# Designing a minibinder against NusB

The binder covers a largely helical face of NusB, a transcription antitermination protein from Ureaplasma, where aromatic side chains lie among charged ones. Nothing here has been made or tested, so all structures and binding effects are predictions.

Target sequence: MKQVLSQRQKRIKLFQFIYSYIMYKVDHQRALDRAVEMFSEGLDWLPAAEYYLENQKTLVTEIQPYLKDGWIWERLPYAEQALMLAILSESKTLKTPKSIIINEAVEIIKDFCDLKSYKYINSVLDAILK

Starting binder, 92 residues: QDELWKEVEKLKKEIYKIFKEYKKVFPLDEDSDIYKLFIENIKHVLGFDPDDDDDDPPPYYYSDDPKELVKKLKKQKPLLLDALDFALEQQR

This is the structural model for those sequences.
């Protein structure tokens, strides 16, 4: 019996997609093929994955000013990178309200990120989300 | 409490095995700067070095509470498995 995926489950899929891409980069077409497969039961979220693939450098440029002084994006833990990119991509494509998206990001931080980074990550997200 | 620490060690061993499988498909030279950066990122996420059997305490522990460590490591395991599965599909 097929289950309907929640927005939280699809958000976690986007996070996982970006995390895997950061860890093992493939060419654009292979990444697109994987996104189509991963989001086959969550097609409303496929545009967020596509947006990330097409705009990853721009997204990093938008985040960079809100990192701590002297911090280099590439030195951030991959899970923190994937979280910020997933959240910003969702915001750009799905228009999830900011209060909802920040609350949902907290749950991903608890599971996948260093909890000591909680205030820092939330500060960056609050600054980059509209 | 000792049972929770045993569960932490079991989960760390399982993640270590996943990481070793992932290394088989990762093309980077272990002496390269890119590989070293990758390992630093994994250590930061896991809270331990999956490539090192050194007795020294790991520098990236994120909790002294074994209940929280078990919860977090159970989430980390499928994340690494998904990444490995993707990499293996690209080899086919």
């Amino acid at each position: 019996m097929k289950q309907v995926l929640s927005q939280r489950q699809k958000r976690i899929k986007l996070f996982q997609f970006i995390y895997s891409y950061i860890m093992y980069k493939v060419d654009h077409q292979r990444a697109l093929d994987r996104a189509v497969e991963m989001f086959s039961e969550g097609l409303d979220w496929l545009p967020a994955a596509e947006y990330y693939l097409e705009n990853q450098k721009t997204l990093v440029t938008e985040i960079q000013p809100y990192l701590k002084d002297g911090w280099i994006w590439e030195r951030l833990p991959y899970a923190e990178q994937a979280l910020m990119l997933a959240i910003l991509s969702e915001s750009k494509t799905l228009k999830t309200p900011k209060s909802i998206i920040i609350n949902e990001a907290v749950e991903i931080i608890k599971d996948f990120c260093d909890l000591k980074s909680y205030k820092y990550i939330n500060s960056v997200l609050d600054a980059i989300l509209k | 409490q000792d049972e929770l620490w045993k569960e932490v060690e079991k989960l760390k061993k399982e993640i270590y095995k996943i990481f070793k499988e992932y290394k088989k498909v990762f093309p980077l030279d272990e002496d390269s700067d890119i590989y070293k950066l990758f390992i630093e990122n994994i250590k930061h996420v896991l809270g331990f070095d999956p490539d090192d059997d050194d007795d020294d305490p790991p520098p990236y522990y994120y909790s002294d509470d074994p209940k929280e460590l078990v919860k977090k490591l159970k989430k980390q395991k499928p994340l690494l498995l998904d990444a490995l599965d993707f990499a293996l599909e690209q080899q086919r």

Each trial alters the parent sequence, meaning the best binder so far. Substitutions always refer to the binder, and those made together share one outcome.

## The middle of binder helix 3

Problem 1. Is the F38->L, L79->W variant a stronger or weaker candidate?

Solution. Weaker, the prediction suggests. In the parent, L79 nestles against target F15, Q16, Y19 and F112, while F38 in helix 2 only grazes target M23 and Y78. The variant has no reliable placement, perhaps because tryptophan crowds leucine's site.

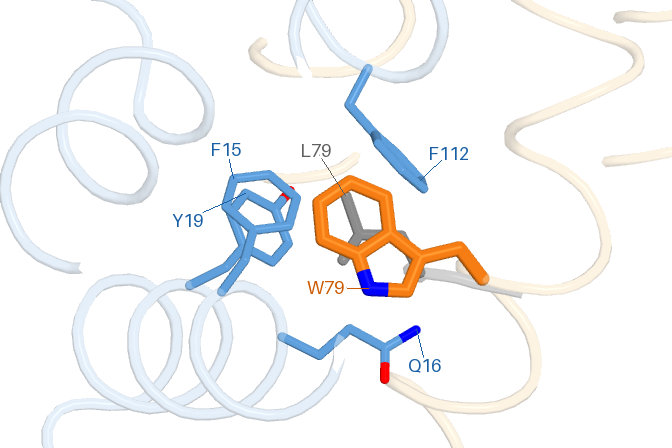
L79->W beside target F15, Q16, Y19 and F112, with the old side chain gray, the new orange and the target blue. Dashes in these pictures mark polar contacts in a single prediction; the description keeps to bonds found in a majority of the models.

Problem 2. Can I order Q76->L with L79->I without losing binding?

Solution. No, predicted binding drops. Leucine cannot keep Q76's side-chain hydrogen bond to the target F112 backbone, and isoleucine branches closer to the backbone than L79. Either could explain the uncertain docking.

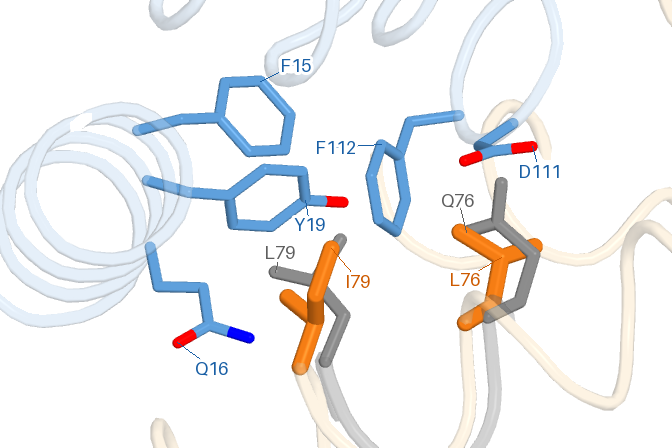
L79->I and Q76->L beside target F15, Q16, Y19, D111 and F112.

Problem 3. Would L79->S, L80->M and D82->E give me a better binder?

Solution. No, a worse one is predicted, without a dependable pose. L80 rests on target M23, and D82 skims target Q16, S20 and R34. Small, polar serine probably leaves the aromatic site at 79 underfilled.

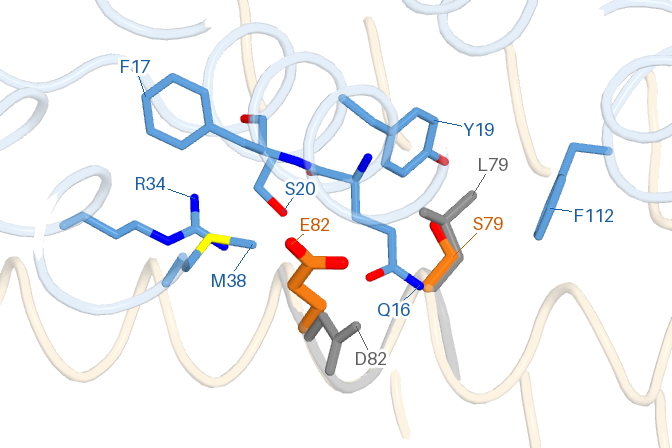
L79->S and D82->E, overlaid on the parent's pose, near target Q16, Y19, R34 and F112.

Problem 4. After F38->L and L79->Y, does binding go down?

Solution. Yes, computed binding falls, and the placement is doubtful. Tyrosine may be too large for leucine's site, but F38->L accompanies both aromatic replacements so far and could share the blame.

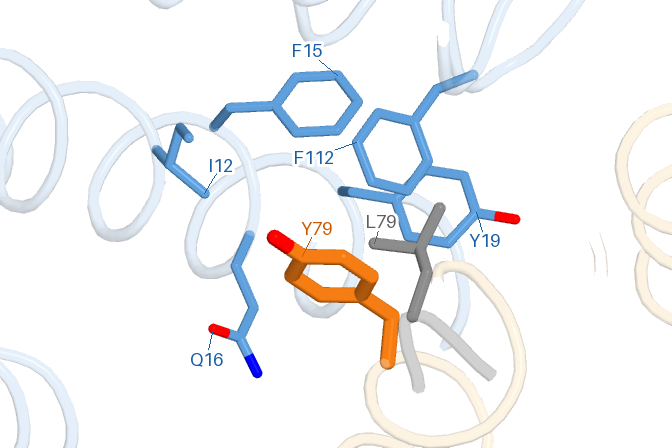
L79->Y beside target F15, Q16, Y19 and F112.

## Helix 2 and the length of helix 3

Problem 5. Is H44->F with F86->N likely to make the binder stickier?

Solution. No, less sticky by prediction, with no settled pose. H44 in helix 2 lies against target P77, and F86 in helix 3 against target V26 and R34. Asparagine plausibly offers too little nonpolar surface to replace that ring.

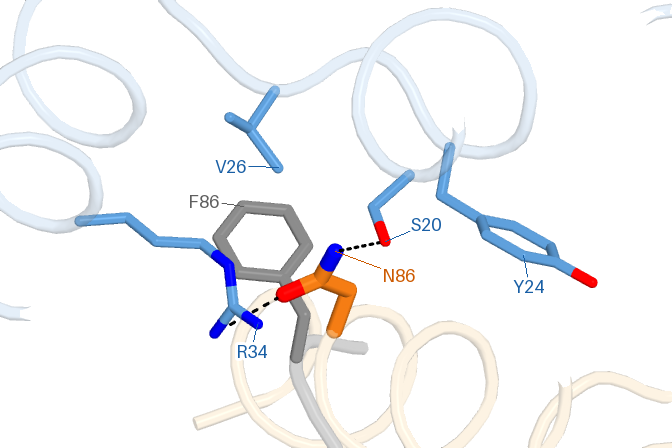
F86->N beside target S20, Y24, V26 and R34.

Problem 6. Is the K75->Y, A83->M variant stronger or weaker?

Solution. Weaker, as modelled, and its docking is unresolved. Tyrosine removes the charge behind K75's salt bridge to target D111. Methionine may also be too long where A83 sits against target S20.

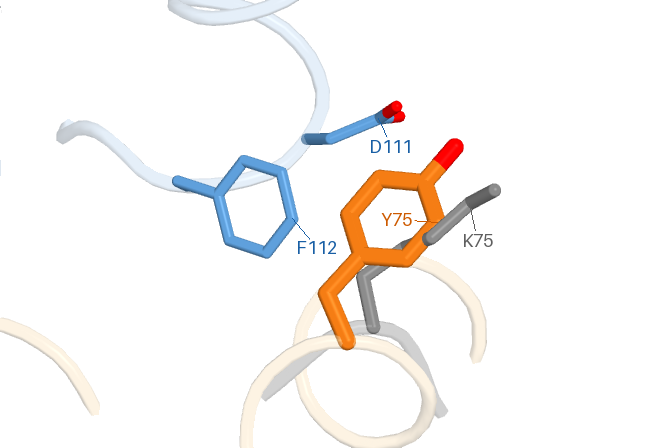
K75->Y, overlaid on the parent's pose, near target D111 and F112.

Problem 7. Can I order H44->M with V45->A without losing binding?

Solution. Yes, predicted binding holds about steady. Methionine covers target P77 as histidine does, suggesting that no ring is required. Position 45 has no stable target contact either way, and binder A83 gains contact with target Y19. The parent stays.

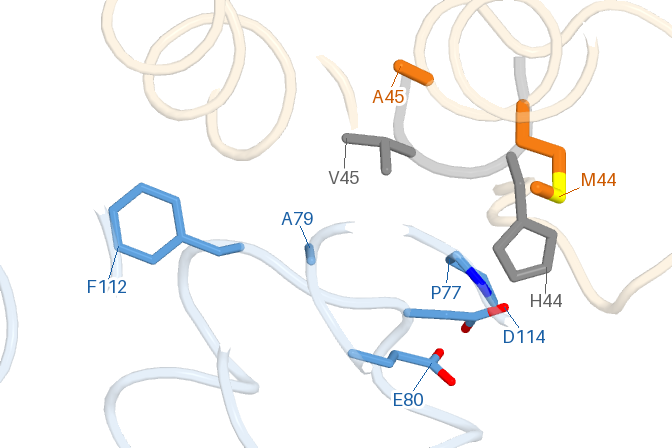
H44->M and V45->A near target P77, A79 and E80.

Problem 8. Would K75->E with F86->L give me a better binder?

Solution. No, the prediction is worse and the pose uncertain. Glutamate puts a negative charge where lysine pairs with target D111, inviting repulsion. Leucine keeps position 86 nonpolar, though smaller.

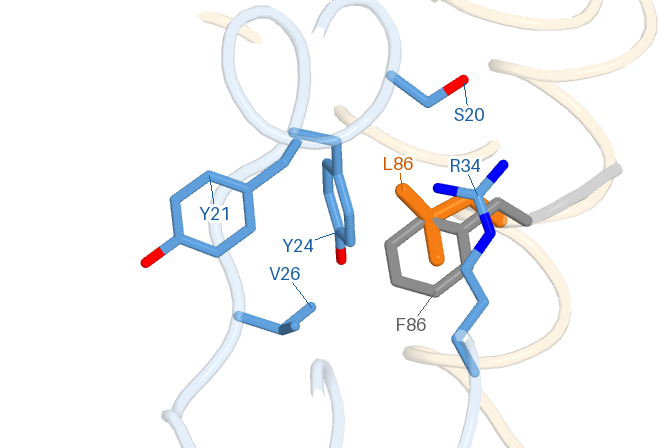
F86->L, overlaid on the parent's pose, near target S20, Y24, V26 and R34.

Problem 9. After L80->K, F86->W and A87->S, does binding go down?

Solution. Yes, modelled binding declines, with no convincing placement. Lysine brings charge toward target M23, tryptophan adds bulk by target V26 and R34, and serine makes A87's contact with target Y24 more polar. Any could be responsible.

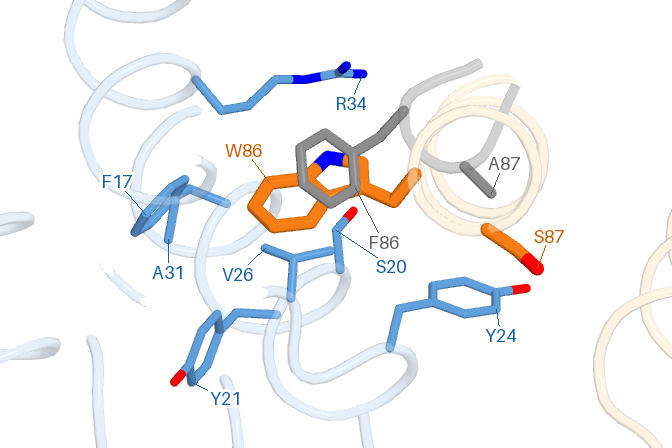
F86->W and A87->S beside target S20, Y24, V26 and R34.

Problem 10. Is K72->Q with L79->K likely to make the binder stickier?

Solution. No, it is expected to stick less and finds no clear pose. Glutamine might preserve K72's hydrogen bond to the target C113 backbone, but a charge at 79, among aromatic rings, is probably costly.

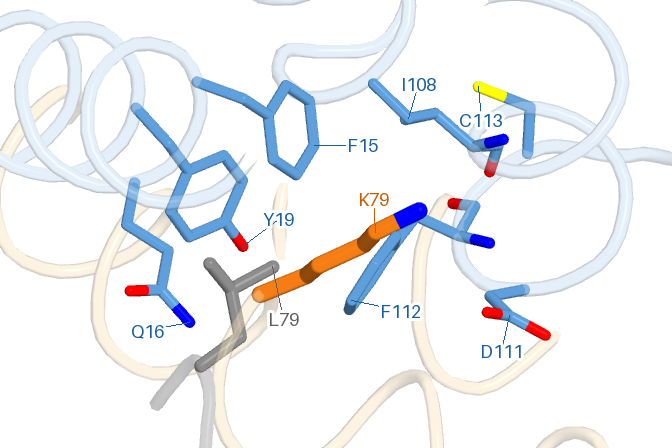
L79->K, overlaid on the parent's pose, near target F15, Y19, D111 and F112.

Problem 11. Is the L37->Q, L79->Y variant stronger or weaker?

Solution. Weaker, by prediction, with docking again in doubt. L37 in helix 2 only brushes target E74 and R75. Tyrosine at 79 now fares poorly with two different partners, strengthening the suspicion that it fits badly.

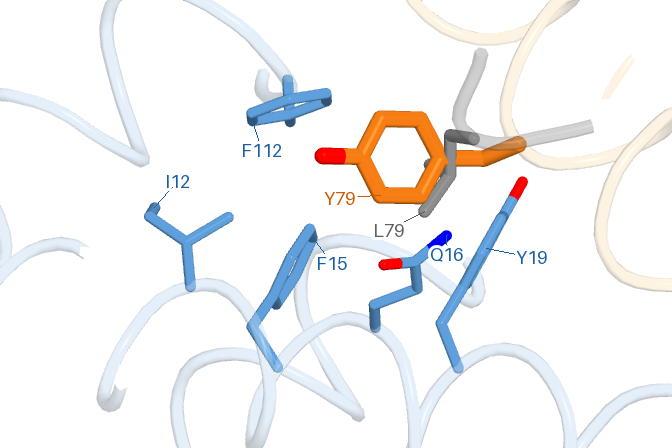
L79->Y beside target I12, F15, Q16, Y19 and F112.

## Around target Y24 and D111

Problem 12. Can I order I34->K with Q90->A without losing binding?

Solution. Yes, predicted binding improves. Near the end of helix 3, A90 keeps glutamine's packing on target Y24 and V26 and adds a backbone hydrogen bond to target R30. In helix 2, K34 just reaches target Y24 and K25, where isoleucine has no stable contact. Binder D85 gains a salt bridge with target R34, while L80 loses target M23. The shorter side chain at 90 may let the helix settle closer. Both substitutions enter the parent sequence.

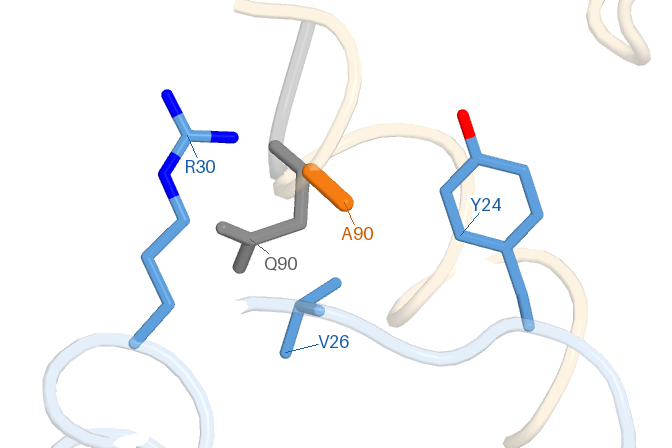
Q90->A beside target Y24, V26 and R30.

Problem 13. Would K75->Q with A87->N give me a better binder?

Solution. No, a worse one is expected, with no trustworthy pose. In this parent, K75 leans on target D111 and F112, and A87 on target Y24. Asparagine may be too large or polar there, although the change at 75 could also matter.

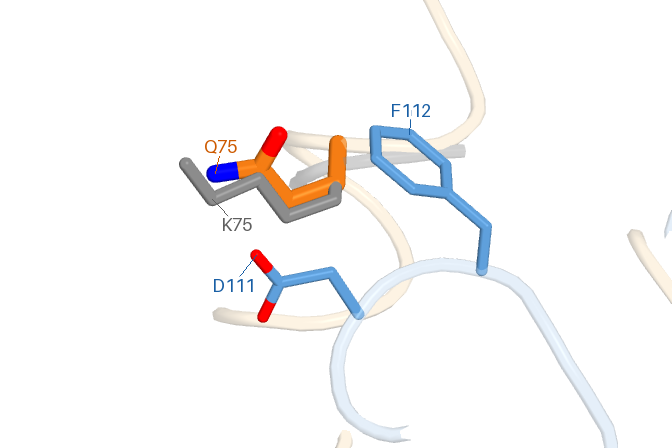
K75->Q beside target D111 and F112.

## The binder's loop and neighboring helices

Problem 14. After L37->Q, P58->Y and P59->G, does binding go down?

Solution. No, predicted binding rises greatly, and the binder shifts. Position 37 trades light contact with target E74 and Y78 for light contact with target I22, M23, K25 and Y78. Loop positions 58 and 59 have no stable target contact before or after. Binder N41 gains a hydrogen bond to the target M23 backbone, D82 switches its hydrogen bond from target S20 to Q16, and F86 reaches target F17. Binder D82 and E89 lose salt bridges to target R34.

These contacts do not explain so large a gain, though removing two prolines may free the loop. All three substitutions are carried forward.

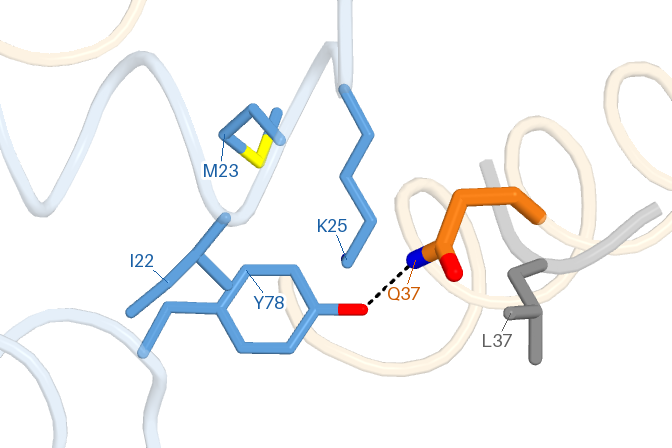
L37->Q, with the old binder overlaid on the new pose, near target I22, M23, K25 and Y78.

Problem 15. Is Y61->V with Q76->M likely to make the binder stickier?

Solution. No, less sticky in the prediction. Valine loses the contact that loop residue Y61 makes with target P77. Methionine packs against target F112, whereas Q76 only grazes target Y19. The pose moves, and binder N41 loses hydrogen bonds to target M23 and Y78, while Y22, Q37 and F38 gain contacts. The cause of the decline is unclear.

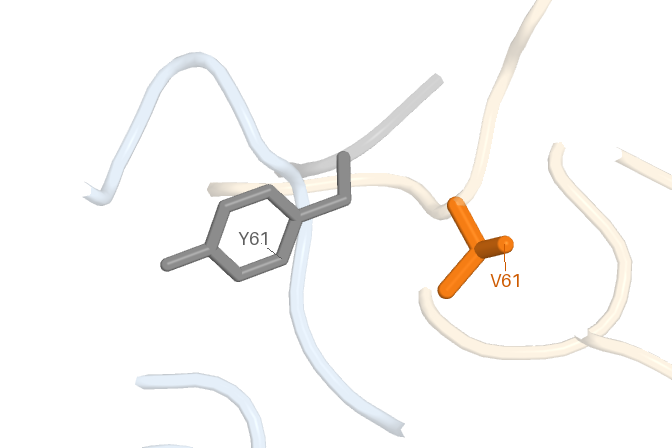
Y61->V, with the old binder overlaid on the new pose and no target residue close enough to draw.

Problem 16. Is the Y61->E, K75->G variant stronger or weaker?

Solution. Stronger, the prediction suggests. E61 leaves target P77 and lightly meets target D114 and K116. Glycine gives up K75's hydrogen bonds to the target K110 and C113 backbones and only skims target D111 and F112. The binder shifts, bringing its Y22 onto target M23, Q37 onto target E74, and the F38 backbone into a hydrogen bond with target Y78.

The losses at P77 and binder N41 mirror trial 15, so they alone cannot explain either outcome. Removing the side chain at 75 may make room for a better fit. Both substitutions join the parent sequence.

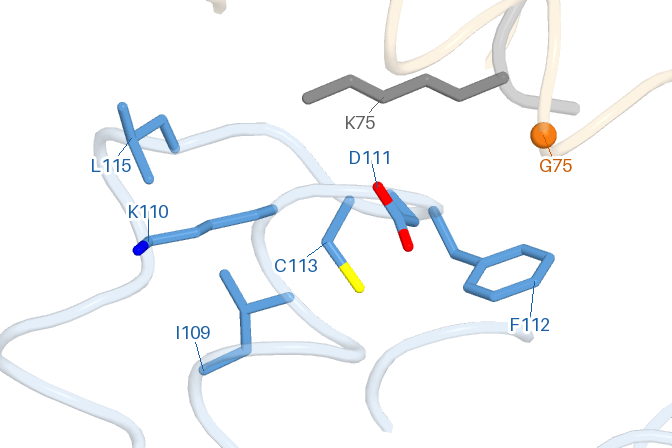
K75->G beside target K110, D111, F112 and C113.

Problem 17. Can I order Q37->Y with F86->L without losing binding?

Solution. Yes, computed binding stays about level. Y37 lies against target E74 and R75 but loses Q37's backbone hydrogen bond to target Y78. L86 keeps phenylalanine's contacts with target S20, V26 and R34 and adds Y24, while other contacts come and go. This tolerance points toward K75->E as the trouble in trial 8, although the parent differs. Neither substitution is kept.

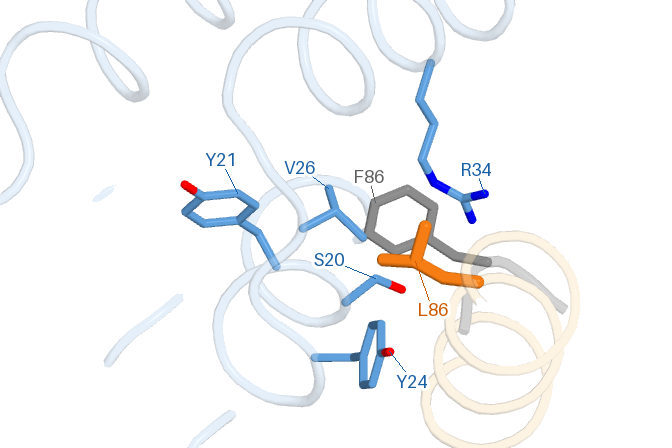
F86->L beside target S20, Y24, V26 and R34.

## What this surface asks of a binder

The best design comes from trial 16, with a confidently modelled interface and far better predicted binding than the start. It carries I34->K, L37->Q, P58->Y, P59->G, Y61->E, K75->G and Q90->A.

Its sequence: QDELWKEVEKLKKEIYKIFKEYKKVFPLDEDSDKYKQFIENIKHVLGFDPDDDDDDPYGYEYSDDPKELVKKLKGQKPLLLDALDFALEAQR

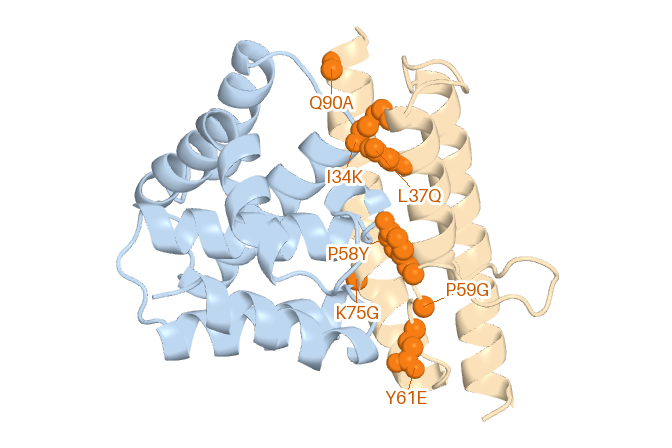
The whole complex, with the target pale blue, the binder pale orange and side chains changed from the start as orange spheres.

The predictions favor a nonpolar stripe along binder helix 3. It has leucine at 79 against target F15, Y19 and F112, phenylalanine or leucine at 86 against target V26 and R34, and small residues at 83, 87 and 90 along target S20 and Y24.

Polar contacts frame this stripe. Binder Q76 hydrogen-bonds to target Y19 and the F112 backbone, K71 and K72 pair with target D111 and D114, and D85 and E89 pair with target R34. Helix 2 holds target R75, P77 and Y78 through E40, H44 and N41, while loop tyrosines Y58 and Y60 cover target W71. Many of these positions are never varied, so their roles rest on modelled contacts alone.

The predictions argue against replacing L79, enlarging 83 or 87, and putting asparagine or tryptophan at 86. At 75, tyrosine, glutamate and glutamine appear only in weaker predicted binders, while the best design has glycine. Every trial combines substitutions, so each preference remains an inference.